Antibody recognition of a Bdellovibrio glyoxalase superfamily protein

A phenylalanine stands out among the acidic side chains of one helix in the target, a glyoxalase superfamily protein from Bdellovibrio. The binder, an antibody Fv, is modelled against this helix and its surroundings. All structures and binding effects here are computed predictions, not experimental findings.

Target sequence: MTRSRIESLKTRAKLLQKSKAKNGEQIQLKDALNKIANLSGFENWRELKHTLEVNDLLINPRGRGPQTLPWFKSYAEALAFRDESNGILVPYQKDFFVADEDYLKALNLDAQDPDLLKVGRNWAEPKDKAAWERLLQRMTKES

Starting Fv: VH: EVQLVQSGAEVKKPGASVKVSCKASGYTFFRYYMHWVRQAPGQGLEWMGRINPDDGNTNYAQKFQGRVTMTRDTSISTAYMELSRLRSDDTAVYYCARGFLGYWGQGTLVTVSS VL: QSVLTQPPSVSEAPRQRVTISCSGSSSSFGYFVFHWYQQLPGKAPKLLIYYLRYDTAGVSDRFSGSKSGTSASLAISGLQSEDEADYYCAAYDVTTKVQVFGGGTKLTVL

Numbering is sequential along each chain. Binder residues are marked VH or VL, and unmarked residues belong to the target. Each mutant is compared with the parent sequence, the best design so far.

Mutant 1. Changing VH phenylalanine 100 to serine and VL valine 94 to phenylalanine is predicted to make binding far weaker. In CDR-H3, VH Phe100 lies against target Leu69, Pro70, Phe81, Ser85 and residues 98 to 100, while VL Val94 in CDR-L3 meets Ala80. The mutant cannot be placed reliably. Lost packing or added bulk could be responsible, and neither replacement is kept.

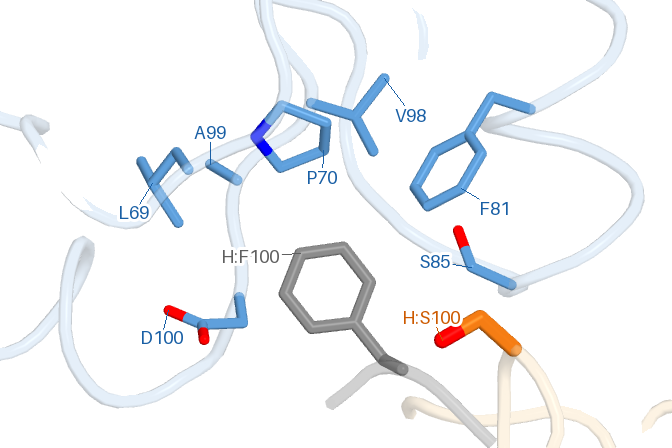
VH phenylalanine 100 (gray) to serine (orange), with target residues including Pro70, Phe81 and Val98 in blue. In every panel, a dashed line is a polar contact in that particular model; the text follows the consensus of the predictions, so the two can differ.

Mutant 2. With VH phenylalanine 100 to tyrosine, the modelled hold on the target tightens. The ring keeps its neighbours except Leu69 and adds a hydrogen bond to the Val98 backbone, the likely source of the gain. This becomes the parent sequence.

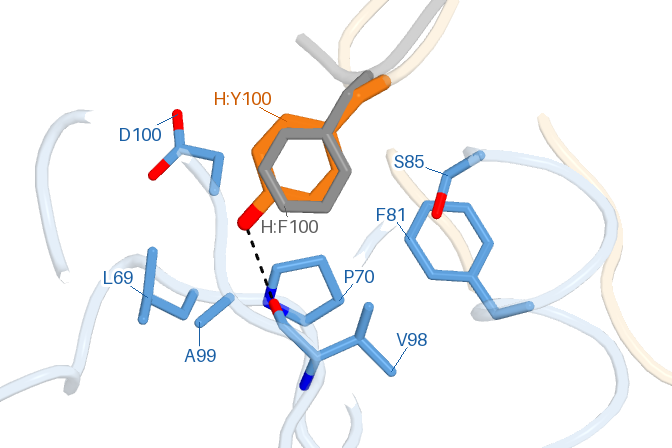
VH phenylalanine 100 to tyrosine, beside target Pro70, Phe81 and Val98.

Mutant 3. Should the binder carry VH tyrosine 32 to phenylalanine and VH tyrosine 100 to phenylalanine, its predicted affinity falls sharply. In CDR-H1, VH Tyr32 hydrogen-bonds to target Asp100 and the Glu101 backbone, while VH Tyr100 bonds to Val98. Without their hydroxyls no dependable pose emerges, suggesting that ring packing alone is insufficient here. Both tyrosines stay.

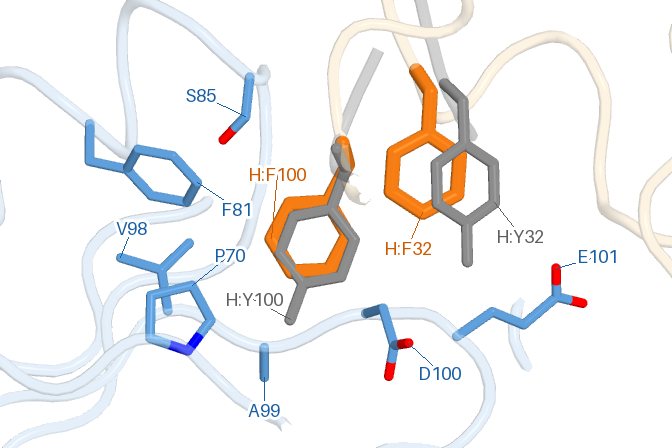
VH tyrosines 32 and 100 to phenylalanine, near target Val98, Asp100 and Glu101.

Mutant 4. For VH arginine 31 to phenylalanine with VH tyrosine 100 to serine, the prediction is that binding is up. In CDR-H1, VH Arg31 only grazes the target, whereas phenylalanine settles against Ile88, Asp100, Glu101, Leu104, Ala111 and Arg121, its backbone bonding to Arg121. VH Arg50 also gains a bond to the Asp83 backbone. Filling this partly hydrophobic patch plausibly outweighs the ring lost at VH 100, where serine just brushes Ser85. Both replacements are carried forward.

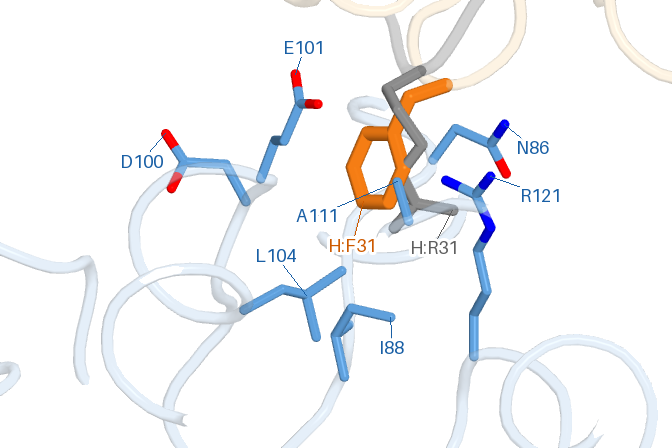
VH arginine 31 to phenylalanine, among target Ile88, Leu104, Ala111 and Arg121.

Mutant 5. The mutant with VH asparagine 52 to aspartate, VH serine 100 to tyrosine and VL tyrosine 31 to serine is expected to bind about as well as the parent sequence. VH Tyr100 recovers its packing and Val98 bond, but VL 31 in CDR-L1 gives up packing, and bonds to Glu101 and Asp83 disappear elsewhere. VH 52 in CDR-H2 scarcely reaches Asn86 either way. Gains and losses may cancel, and nothing is adopted.

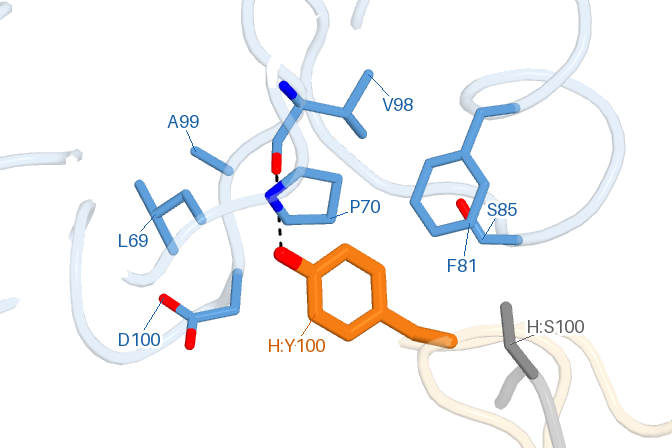
VH serine 100 to tyrosine, beside target Pro70, Phe81 and Val98.

Mutant 6. With VH tyrosine 32 to serine, the computed hold loosens. The tyrosine rests on target Asp100 and Glu101 and bonds to the latter's backbone. Serine, probably too short to reach, makes no lasting contact and is set aside.

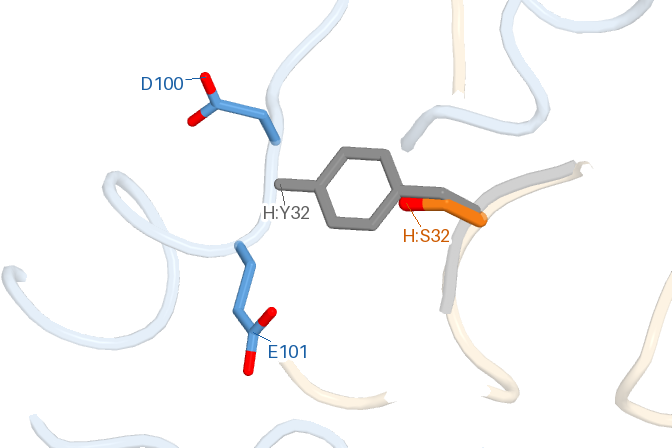
VH tyrosine 32 to serine, opposite target Asp100 and Glu101.

Mutant 7. If VH carries phenylalanine 30 to tyrosine, phenylalanine 31 to leucine and arginine 50 to leucine, predicted affinity falls steeply. In the parent sequence, VH Phe30 touches Gln112, VH Phe31 fills the Leu104 patch, and VH Arg50 in CDR-H2 donates a bond to Asp83 that a leucine side chain cannot. With no trustworthy pose, the loss cannot be apportioned. None is retained.

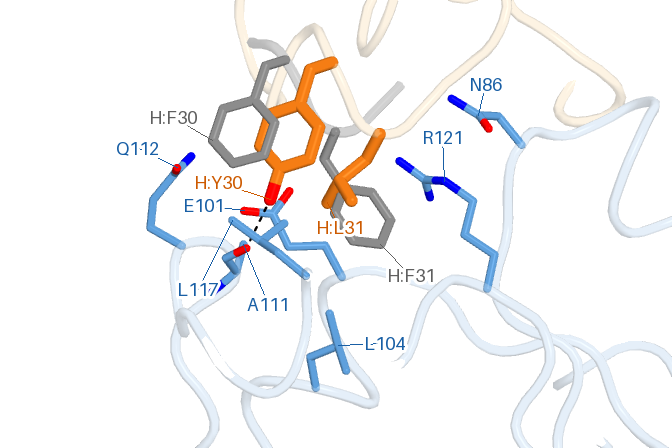
VH phenylalanine 31 to leucine and phenylalanine 30 to tyrosine, near target Leu104, Gln112 and Arg121.

Mutant 8. For VL tyrosine 31 to serine alone, predicted binding is about flat. Packing against Ala76 and Glu77 dwindles to a light touch on Glu77, so this ring seems to contribute little here. The parent sequence stands.

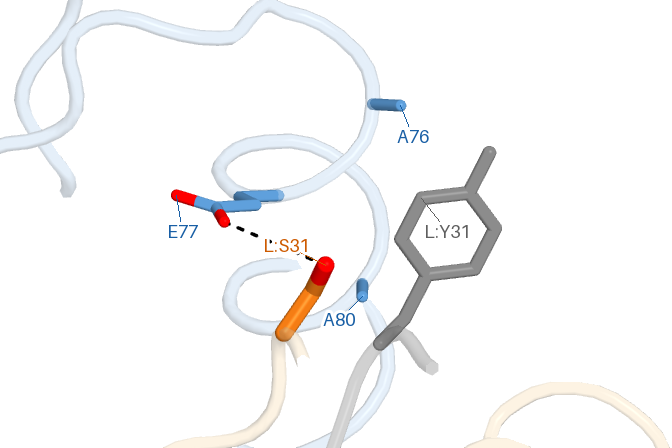
VL tyrosine 31 to serine, beside target Ala76, Glu77 and Ala80.

Mutant 9. Combining VH tyrosine 32 to serine with VL tyrosine 31 to serine is expected to give weaker binding. VL Ser31 lies against Glu77 and Ala80, but VH Ser32 again loses target Asp100 and Glu101. Mutants 6 and 8 point to the VH replacement as the cause. Neither is kept.

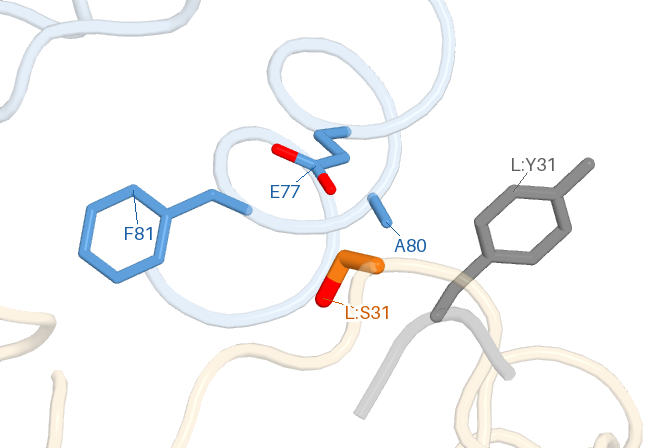
VL tyrosine 31 to serine, with the old binder laid onto the new pose near target Glu77, Ala80 and Phe81.

Mutant 10. With VH glycine 99 to asparagine and VH serine 100 to tyrosine, the modelled hold is essentially unchanged. In CDR-H3, asparagine bonds to the Ser85 backbone where glycine has no stable contact. The tyrosine meets target Phe81, Ser85 and Asp100 but lacks its Val98 bond. These added contacts do not explain the flat result, and the parent sequence stays.

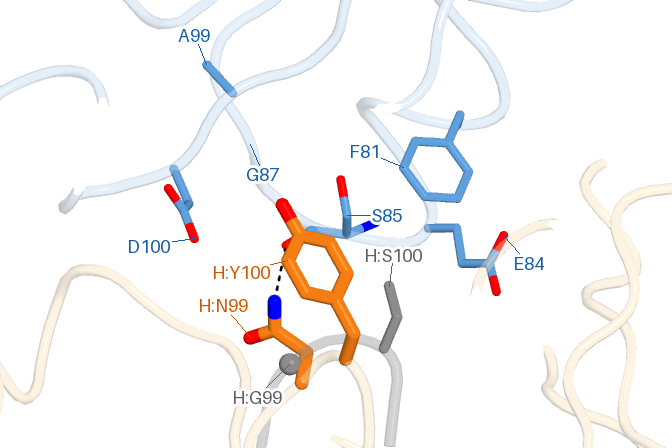
VH glycine 99 to asparagine and serine 100 to tyrosine, near target Phe81, Ser85 and Asp100.

Mutant 11. Should the binder carry VH phenylalanine 31 to isoleucine and VL tyrosine 31 to methionine, its computed affinity drops greatly. No reliable pose remains. Since VL 31 tolerates serine, suspicion falls on the branched isoleucine fitting the Leu104 patch less well than a flat ring, although neither replacement is isolated. Both are discarded.

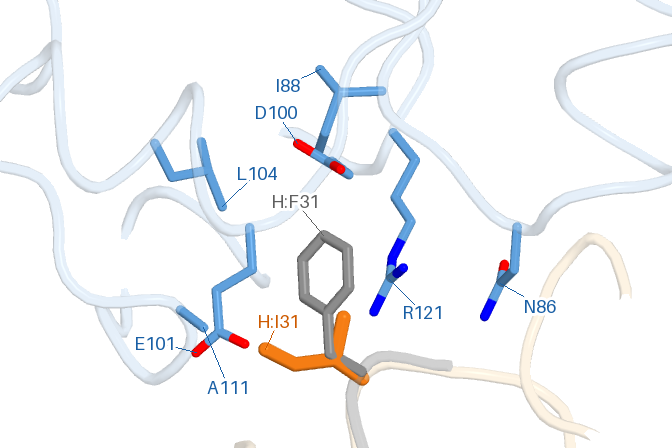
VH phenylalanine 31 to isoleucine, laid onto the earlier pose among target Ile88, Leu104 and Arg121.

Mutant 12. For VH tyrosine 33 to phenylalanine, VH glycine 99 to asparagine and VL phenylalanine 34 to valine, predicted binding is up. VH 33 in CDR-H1 loses its bond to the Asp83 backbone but still covers Glu84, Ser85 and Asn86. New hydrogen bonds join VH Asn99 to the Ser85 backbone, VH Arg50 to the Glu84 backbone, and the VH Phe31 backbone to Asn86. VL 34 in CDR-L1 has no persistent contact in either form. The richer network may explain the gain, and all three enter the parent sequence.

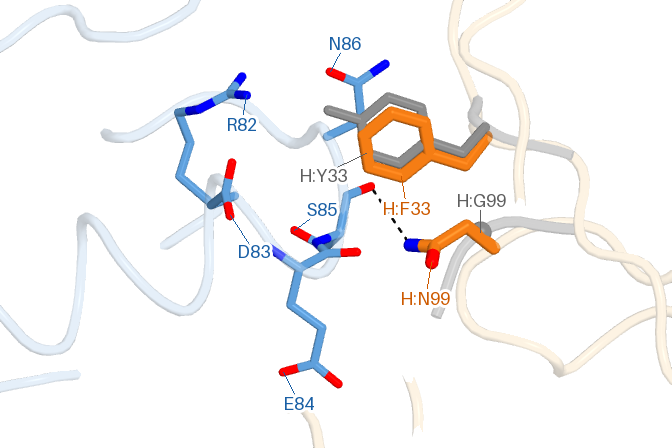
VH tyrosine 33 to phenylalanine and glycine 99 to asparagine, along target Arg82 to Asn86.

Mutant 13. The mutant with VH phenylalanine 33 to tyrosine and VH asparagine 52 to aspartate is predicted to bind far less tightly. Tyrosine regains its Asp83 bond, yet VH Phe31 loses its bond to Asn86 and VH Arg50 its bond to Glu84. The hydroxyl may shift the fit, or the aspartate, though only skimming Asn86, may be repelled by this acidic surface. Neither is adopted.

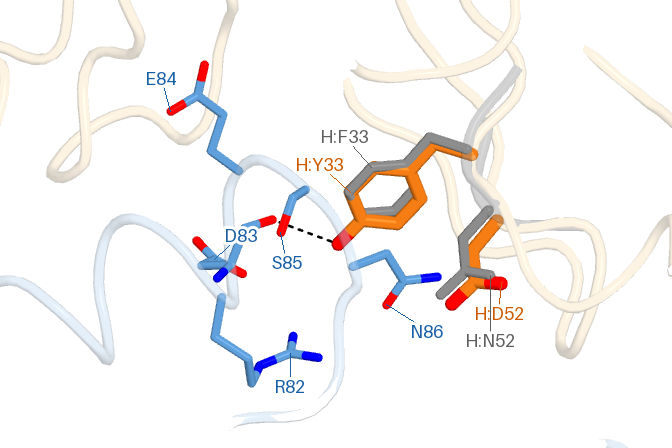
VH phenylalanine 33 to tyrosine and asparagine 52 to aspartate, along target Arg82 to Asn86.

Mutant 14. With VH phenylalanine 33 to glutamine and VL valine 33 to methionine, the modelled hold loosens greatly. Glutamine keeps only the Asn86 contact, VH Arg50 loses both its bonds to the target backbone, and VH Phe31 loses its Asn86 bond. The CDR-L1 methionine meets Ala80 as well as Phe81. The missing ring may support the neighbouring bonds, and the parent sequence stands.

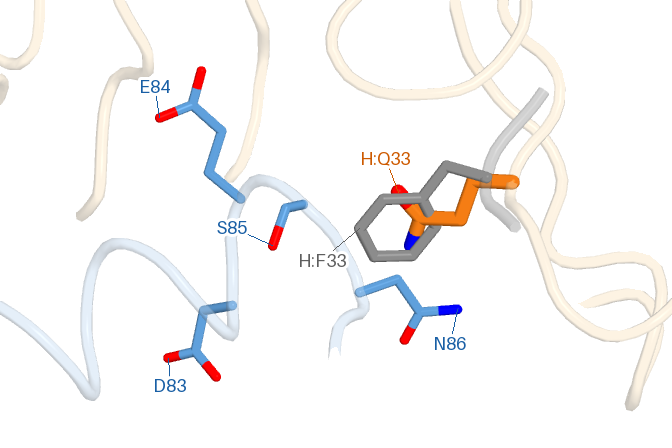
VH phenylalanine 33 to glutamine, beside target Asp83 to Asn86.

Mutant 15. If the binder carries VH phenylalanine 31 to aspartate, VL histidine 35 to asparagine and VL tyrosine 50 to isoleucine, predicted affinity plunges. VL His35 in CDR-L1 normally bonds to Glu84, and framework VL Tyr50 leans on Phe81. Aspartate would also bury charge near target Leu104, Asp100 and Glu101. No credible pose emerges to separate these effects, and none is kept.

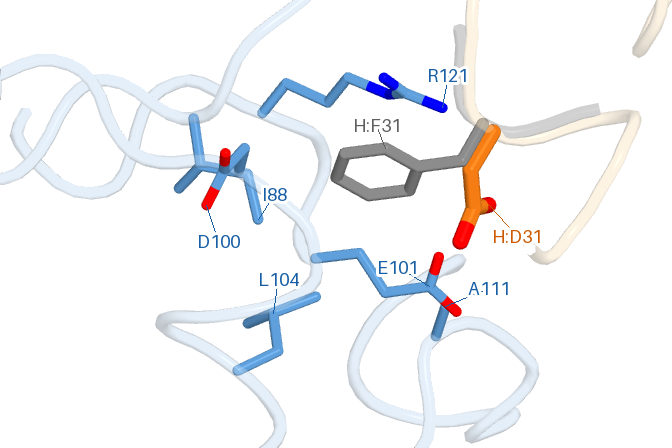
VH phenylalanine 31 to aspartate, laid onto the earlier pose near target Asp100, Glu101 and Leu104.

Mutant 16. For VH phenylalanine 33 to tyrosine, VH asparagine 52 to aspartate and VL threonine 56 to alanine, computed binding is far down. VL 56 in CDR-L2 makes no lasting contact before or after. The hydrogen-bond changes of mutant 13 recur, and VH Arg50 also releases Asp83, again implicating the VH pair. The mutant is set aside.

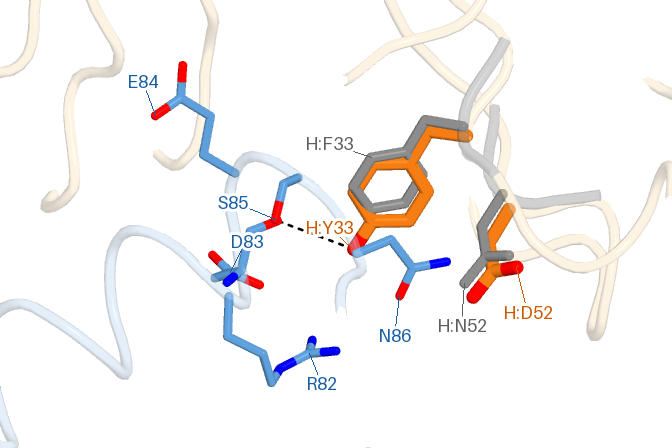
VH phenylalanine 33 to tyrosine and asparagine 52 to aspartate, near target Asp83, Glu84 and Asn86.

The best design is mutant 12, which has a confidently modelled interface and is predicted to bind far better than the starting Fv. It differs from the start by VH Phe31, Phe33, Asn99 and Ser100, and VL Val34.

Final Fv: VH: EVQLVQSGAEVKKPGASVKVSCKASGYTFFFYFMHWVRQAPGQGLEWMGRINPDDGNTNYAQKFQGRVTMTRDTSISTAYMELSRLRSDDTAVYYCARNSLGYWGQGTLVTVSS VL: QSVLTQPPSVSEAPRQRVTISCSGSSSSFGYFVVHWYQQLPGKAPKLLIYYLRYDTAGVSDRFSGSKSGTSASLAISGLQSEDEADYYCAAYDVTTKVQVFGGGTKLTVL

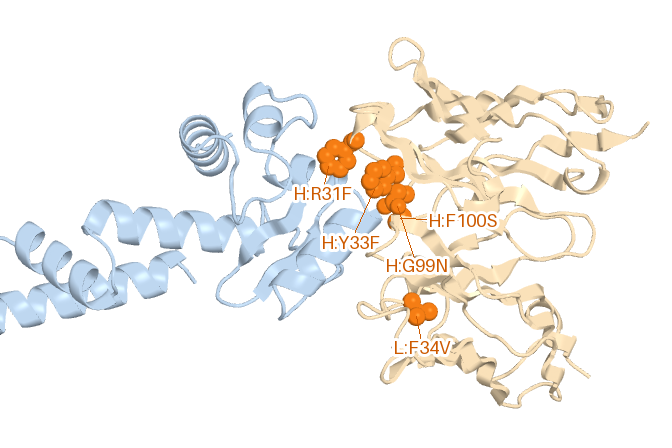
The final complex, with the target pale blue, the binder pale orange and the replaced side chains as orange spheres.

The predictions favor an aromatic CDR-H1: phenylalanine at VH 31 for the Ile88, Leu104 and Ala111 patch, tyrosine at VH 32 for target Asp100 and Glu101, and phenylalanine at VH 33 over Glu84 to Asn86. Hydrogen-bond donors at VH Arg50 and VH Asn99 meet the target backbone from Asp83 to Ser85. Of these choices, only VH 32 is tested alone. VL Val33 and VL Tyr50 cover Phe81, while VL His35 and VL Lys97 pair with Glu84 and Asp83. At VH 100, tyrosine is favored over phenylalanine in the starting Fv, but serine suffices alongside VH Phe31.

The predictions disfavor serine at VH 32, and combinations that put aliphatic or acidic residues at VH 31, glutamine at VH 33, or VH Tyr33 together with VH Asp52.